Side-chain changes in a nanobody against a Fluviispira N-acetyltransferase

The target was an N-acetyltransferase from Fluviispira, possibly a single domain of it.

Target sequence: MFEQFENCILNGHLVTLRPLVLKDEEALIGCFSIDYFKYFPIHYVSSKEVVSNAIERKLKNISMPFLIIENKSSKAIGMTSFANVRLHDKSLEIGSTFIENHYQKLGYNVECKLLLLQYLFENLSMNRIEFKADKLNTKSNLAMEKLGFVKEGVFRNHMIMPDGRLRDSVYYSVIKEEWPQTKRIIIDRFNKKLSQYHN

Starting nanobody, numbered sequentially along the chain: EVQLVESGGGLVQAGGSLRLSCAASGFTGPFRTAYWYRQAPGKEREWVAAIHKGGSTEYADSVKGRFTISRDNSKNTVYLQMNSLKPEDTAVYYCNVLDFTDGGYYYYYWGQGTQVTVSS

All structures and binding outcomes here were computed, and none was measured.

The first candidate carried Tyr106Leu in CDR3, where the tyrosine had rested against the target's Pro41, Ile42 and Arg57. For binding, the change was predicted to be detrimental, and the starting design remained the running best. No reliable pose emerged, but leucine may have been too small to span the surface the ring had covered.

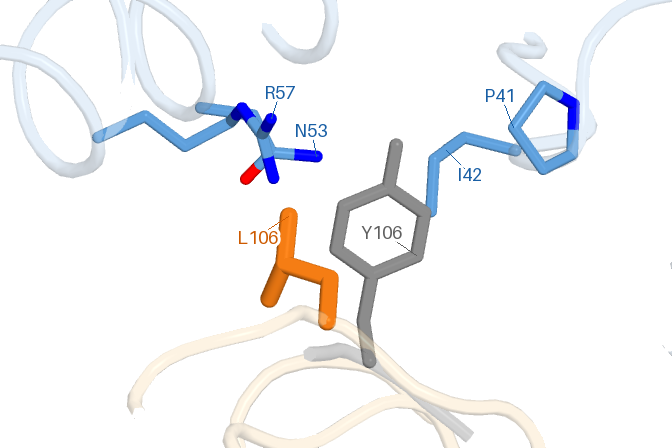
Tyr106Leu near the target's Pro41, Ile42, Asn53 and Arg57, with the old side chain gray, the new one orange and target residues blue. Each close-up shows one of several predicted models, with close polar atoms joined by dashes; only those that persist from model to model count as bonds in the text.

The next candidate combined Tyr35His in CDR1 with Tyr106Trp. Tyr35 had touched the target's Val45 and Glu49, hydrogen-bonding to the latter, while Tyr106 had covered Pro41, Ile42 and Arg57. The predicted affinity trailed that of the running best. The binder could not be placed with confidence, and neither change could be blamed individually.

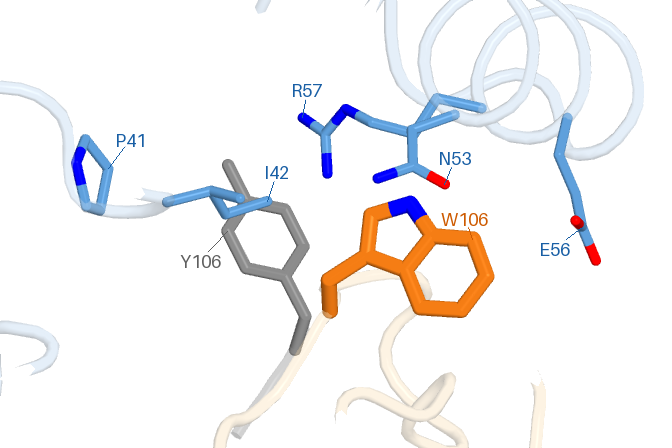
Tyr106Trp near the target's Pro41, Ile42, Asn53, Glu56 and Arg57.

Glu58Ala shortened a CDR2 side chain that had leaned on the target's Ser46 and formed a hydrogen bond with it. Once it was introduced, the modelled interaction stayed about the same, and the change was not kept. The contact may have mattered little at this stage, although the pose was too uncertain to tell.

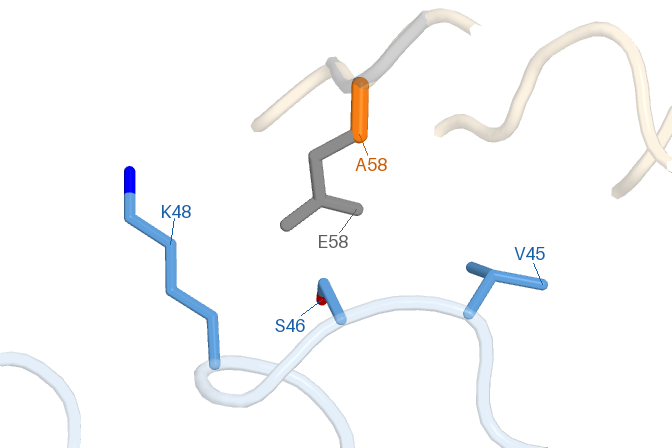
Glu58Ala, laid onto the earlier design's pose, near the target's Val45, Ser46 and Lys48.

Phe100Val, Tyr106Pro and Tyr108Phe came together in CDR3. Phe100 had lain against the target's Glu56 and Arg57, and Tyr106 against Pro41, Ile42 and Arg57. Tyr108 had touched Ile42 and Pro162 and hydrogen-bonded to the His43 backbone. The prediction was a probable impairment, and the trio was dropped. There was no dependable pose to inspect, but losing two rings and a hydroxyl plausibly cost contact, and proline may have bent the loop.

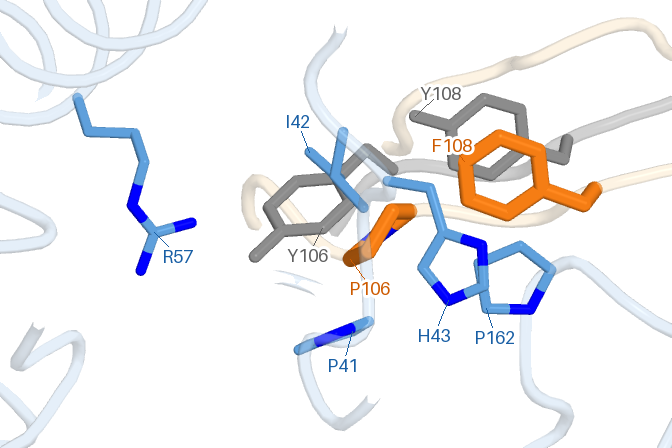
Tyr108Phe and Tyr106Pro near the target's Pro41, Ile42, His43, Arg57 and Pro162.

Tyr35Lys replaced the ring that had touched the target's Val45 and hydrogen-bonded to Glu49. The change was predicted to be beneficial, and this candidate became the running best. Lysine kept the Val45 contact, formed a salt bridge with Glu49 and hydrogen-bonded to the His43 backbone. The binder's Tyr37 also reached His43, while its Phe100 lost touch with Arg57. A flexible, positive side chain probably suited the acidic Glu49 better than a neutral hydroxyl had.

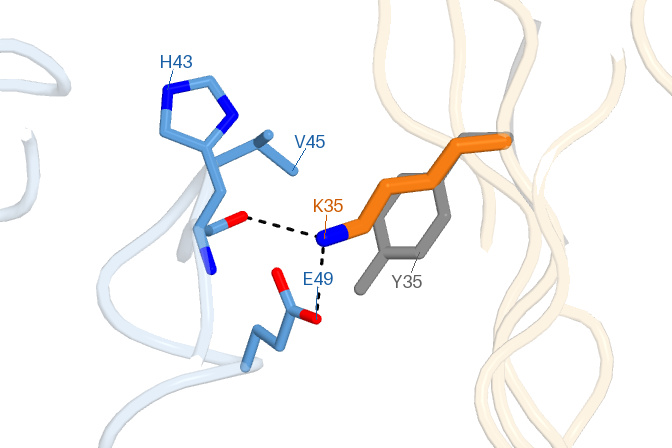
Tyr35Lys near the target's His43, Val45 and Glu49.

The following candidate carried Lys35Tyr, Tyr106Ala and Tyr108Ile. Lys35 had engaged the target's His43, Val45 and Glu49, Tyr106 had touched Ile42 and Arg57, and Tyr108 had met Ile42, Pro162 and the His43 backbone. The computed affinity fell far below that of the running best. No trustworthy pose was found. Giving up the salt bridge and two aromatic rings at once was the likely cause, though their shares could not be separated.

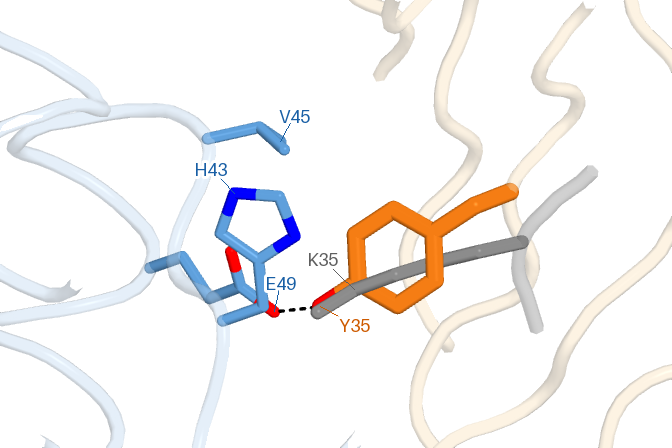
Lys35Tyr near the target's His43, Val45 and Glu49.

Gly103Asn was paired with Tyr108Met. The glycine had made no lasting contact, whereas the tyrosine had rested on the target's Ile42 and Pro162 and bonded to the His43 backbone. With these changes, the predicted interaction weakened sharply, and both were discarded. The pose was unresolved. Methionine could not supply the tyrosine's hydroxyl, but losing a flexible glycine might also have disturbed CDR3.

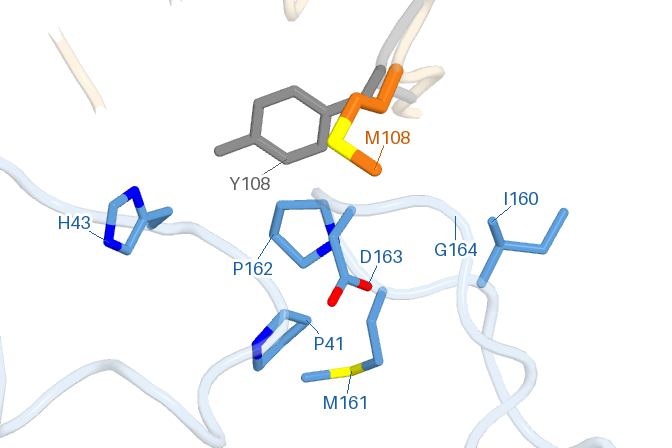
Tyr108Met, laid onto the earlier design's pose, near the target's Pro41, His43 and Ile160 through Gly164.

His52Leu and Ser56Asp were tried together in CDR2, where the histidine had touched the target's Glu49 and the serine had only grazed Lys48. The prediction was a probable improvement, and both entered the running best. Leu52 lay against Lys48 and Glu49, perhaps favoring the nonpolar stems of those side chains. The binder's Asp56 sat near the target's Glu25, a potentially repulsive pairing. Elsewhere, the binder's Phe100 gained contact with Ile62 and its Trp110 lost packing against Pro162. The leucine offered the easier explanation, but neither change was tested alone.

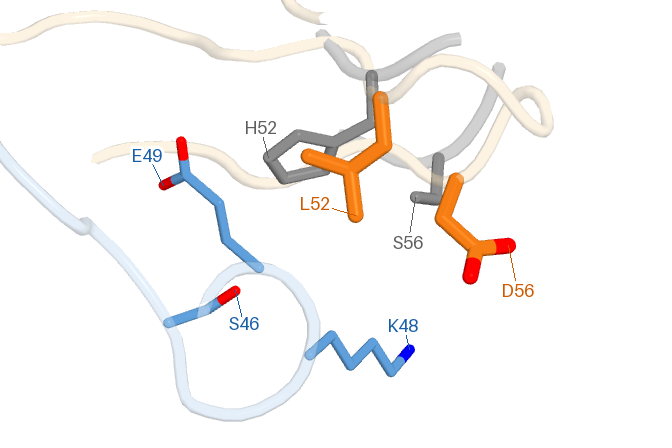
His52Leu and Ser56Asp near the target's Ser46, Lys48 and Glu49.

Thr33Asn altered a CDR1 residue that had just brushed the target's Glu49. Its predicted effect on binding was neutral, so the running best stood. Asparagine hydrogen-bonded to Glu49, but the neighboring Arg32 stopped packing against the target's Glu56, and the two effects may have cancelled.

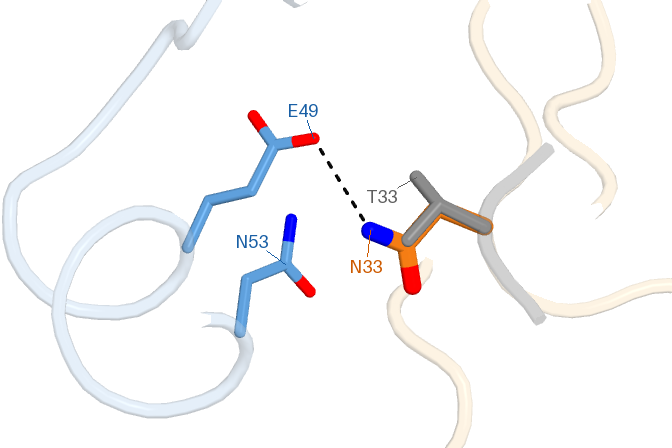
Thr33Asn near the target's Glu49 and Asn53.

Another CDR2 candidate joined Lys53Tyr with Glu58His. Lys53 had formed a salt bridge with the target's Glu56, and Glu58 had touched and hydrogen-bonded to Ser46. The expected affinity lagged far behind that of the running best. His58 preserved both interactions with Ser46, but Tyr53 found no stable partner. The binder's Arg32 and Phe100 lost packing against the target's Glu56 and Ile62, respectively, although its Asp56 gained a salt bridge to Lys48. Losing the Lys53 charge pair seemed the likeliest cause, though the histidine could have contributed.

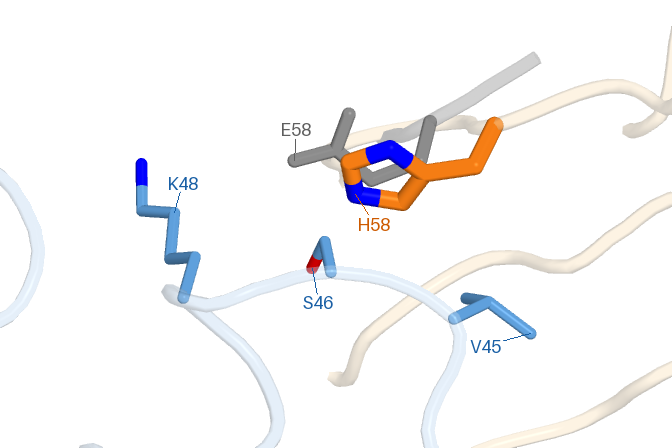
Glu58His near the target's Val45, Ser46 and Lys48.

Glu58Gln removed the charge from that same partner of the target's Ser46. Once it was introduced, the modelled interaction weakened, and glutamate was retained. Glutamine still touched Ser46 but no longer hydrogen-bonded to it. That loss may have mattered, yet alanine had been tolerated in the starting design, so the bond's value may have depended on the surrounding residues.

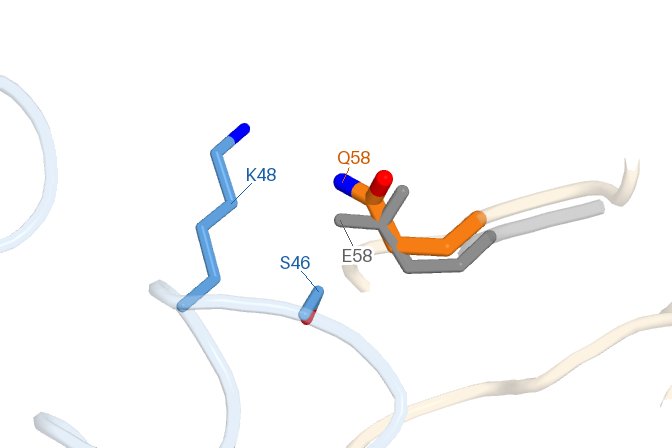
Glu58Gln near the target's Ser46 and Lys48.

Leu52Asp put an acid where leucine had lain against the target's Lys48 and Glu49. The prediction was a probable impairment, and leucine stayed. The binder's Asp52 and Asp56 both formed salt bridges with Lys48, but its Lys53 lost the bridge to Glu56 and its Glu58 lost the hydrogen bond to Ser46. Phe100 also traded the target's Lys60 for Asn53. The new charge pairs apparently did not repay the lost packing and bonds, and an acid beside Glu49 may have been unwelcome.

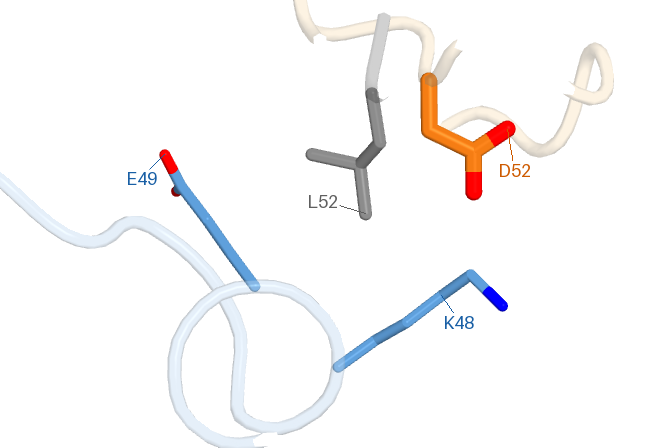
Leu52Asp near the target's Lys48 and Glu49.

Leu98Phe came with Tyr108Val. Leu98 had made only glancing contact with the target's Ile42 and Asn53. Tyr108 had by then been touching Pro41, Ile42 and Pro162 and hydrogen-bonding to the backbones of Pro41 and His43. The pair was predicted to be detrimental and was set aside. Phe98 settled against Ile42 and Asn53, but Val108 scarcely reached Pro41 and Pro162 and made neither hydrogen bond. The loss of the tyrosine probably outweighed that gain and the new contacts made by the binder's Trp47, Asp56 and Trp110.

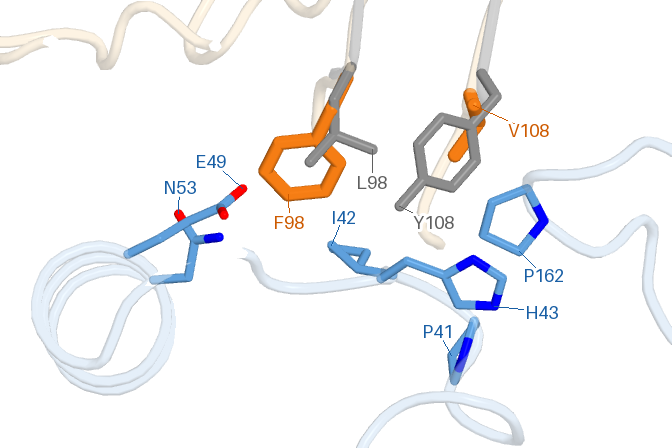
Tyr108Val and Leu98Phe near the target's Pro41, Ile42, His43, Glu49, Asn53 and Pro162.

Gly29Val, Thr33Asn and Leu98Arg were then combined. Gly29 had made no persistent contact, Thr33 had grazed the target's Glu49, and Leu98 had brushed Ile42 and Asn53. The predicted affinity exceeded that of the running best, and all three were carried forward. Arg98 lay along Ile42, formed a salt bridge with Glu49 and hydrogen-bonded to Asn53, while neither Val29 nor Asn33 held a contact. The binder's Arg32, Tyr108 and Trp110 each gave up an interaction. Arginine was the likeliest source of the gain, since Thr33Asn alone had been neutral, although it was never isolated.

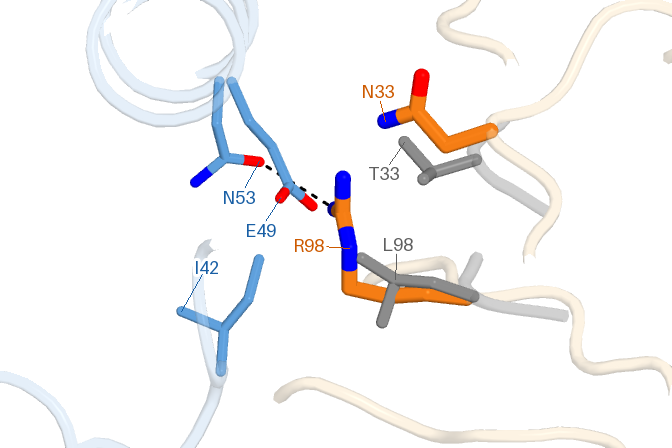
Leu98Arg and Thr33Asn near the target's Ile42, Glu49 and Asn53.

Leu52Ile, Phe100Leu and Tyr106Met formed the next candidate. Leu52 had touched the target's Lys48 and Glu49, and Phe100 had covered Glu56, Arg57, Lys60 and Ile62. Tyr106 had rested on Pro41, Ile42 and Arg57, with hydrogen bonds to Asn53 and Arg57. With these changes, the computed interaction weakened greatly, and none was kept. Ile52 and Leu100 retained their partners, but Met106 lost Pro41 and both hydrogen bonds. Despite some gains elsewhere, the binder's Lys53 salt bridge and Glu58 hydrogen bond also disappeared. Removing the tyrosine was a plausible cause, though the other changes could have shared in it.

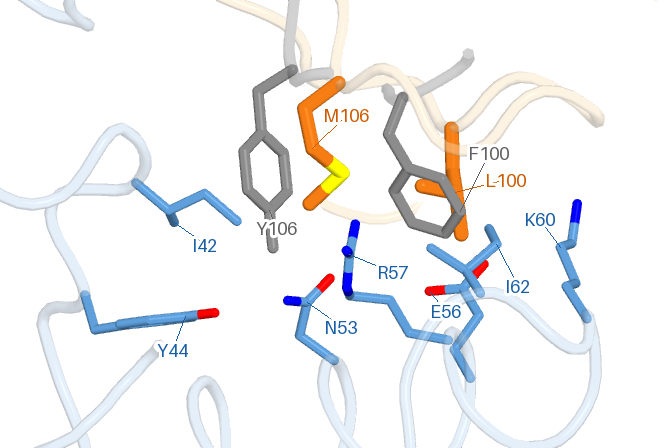
Phe100Leu and Tyr106Met near the target's Ile42, Asn53, Glu56, Arg57, Lys60 and Ile62.

The best design overall carried Gly29Val, Thr33Asn, Tyr35Lys, His52Leu, Ser56Asp and Leu98Arg. It was predicted to bind far better than the start, with moderate confidence in its modelled interface.

Final sequence: EVQLVESGGGLVQAGGSLRLSCAASGFTVPFRNAKWYRQAPGKEREWVAAILKGGDTEYADSVKGRFTISRDNSKNTVYLQMNSLKPEDTAVYYCNVRDFTDGGYYYYYWGQGTQVTVSS

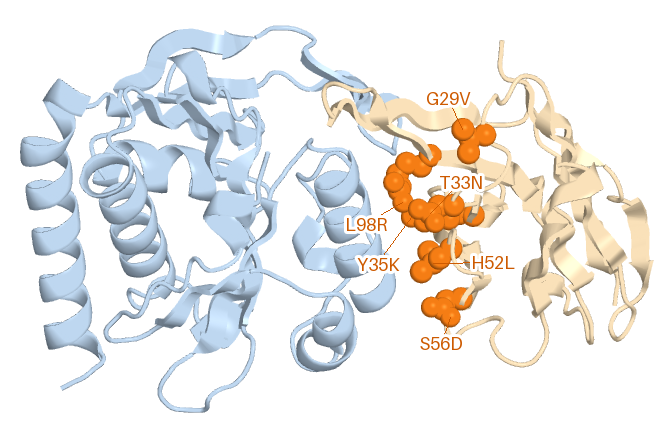
The whole final complex, with the target pale blue, the binder pale orange and side chains that differ from the start as orange spheres.

Against this target, the predictions favored long, positive side chains facing its acids: the binder's Lys35 and Arg98 at Glu49, and Lys53 at Glu56. Of these, only Lys35 was supported by a single change. They also favored nonpolar leucine at binder position 52, against the target's Lys48 and Glu49, and glutamate over glutamine at 58, beside Ser46.

In CDR3, the predictions favored keeping the aromatic residues. Tyr106 gave both packing and hydrogen bonds across the target's Pro41, Ile42, Asn53 and Arg57, and Tyr108 linked the Pro41 backbone with Pro162. Phe100 covered the stretch from Glu56 to Ile62, while the untested Tyr105 met His158 and Met159. Every candidate that replaced Phe100, Tyr106 or Tyr108 fared worse, though only Tyr106 was changed alone. The predictions argued against giving up those rings, placing an acid at binder position 52, or gaining a salt bridge to the target's Lys48 at the expense of the one to its Glu56.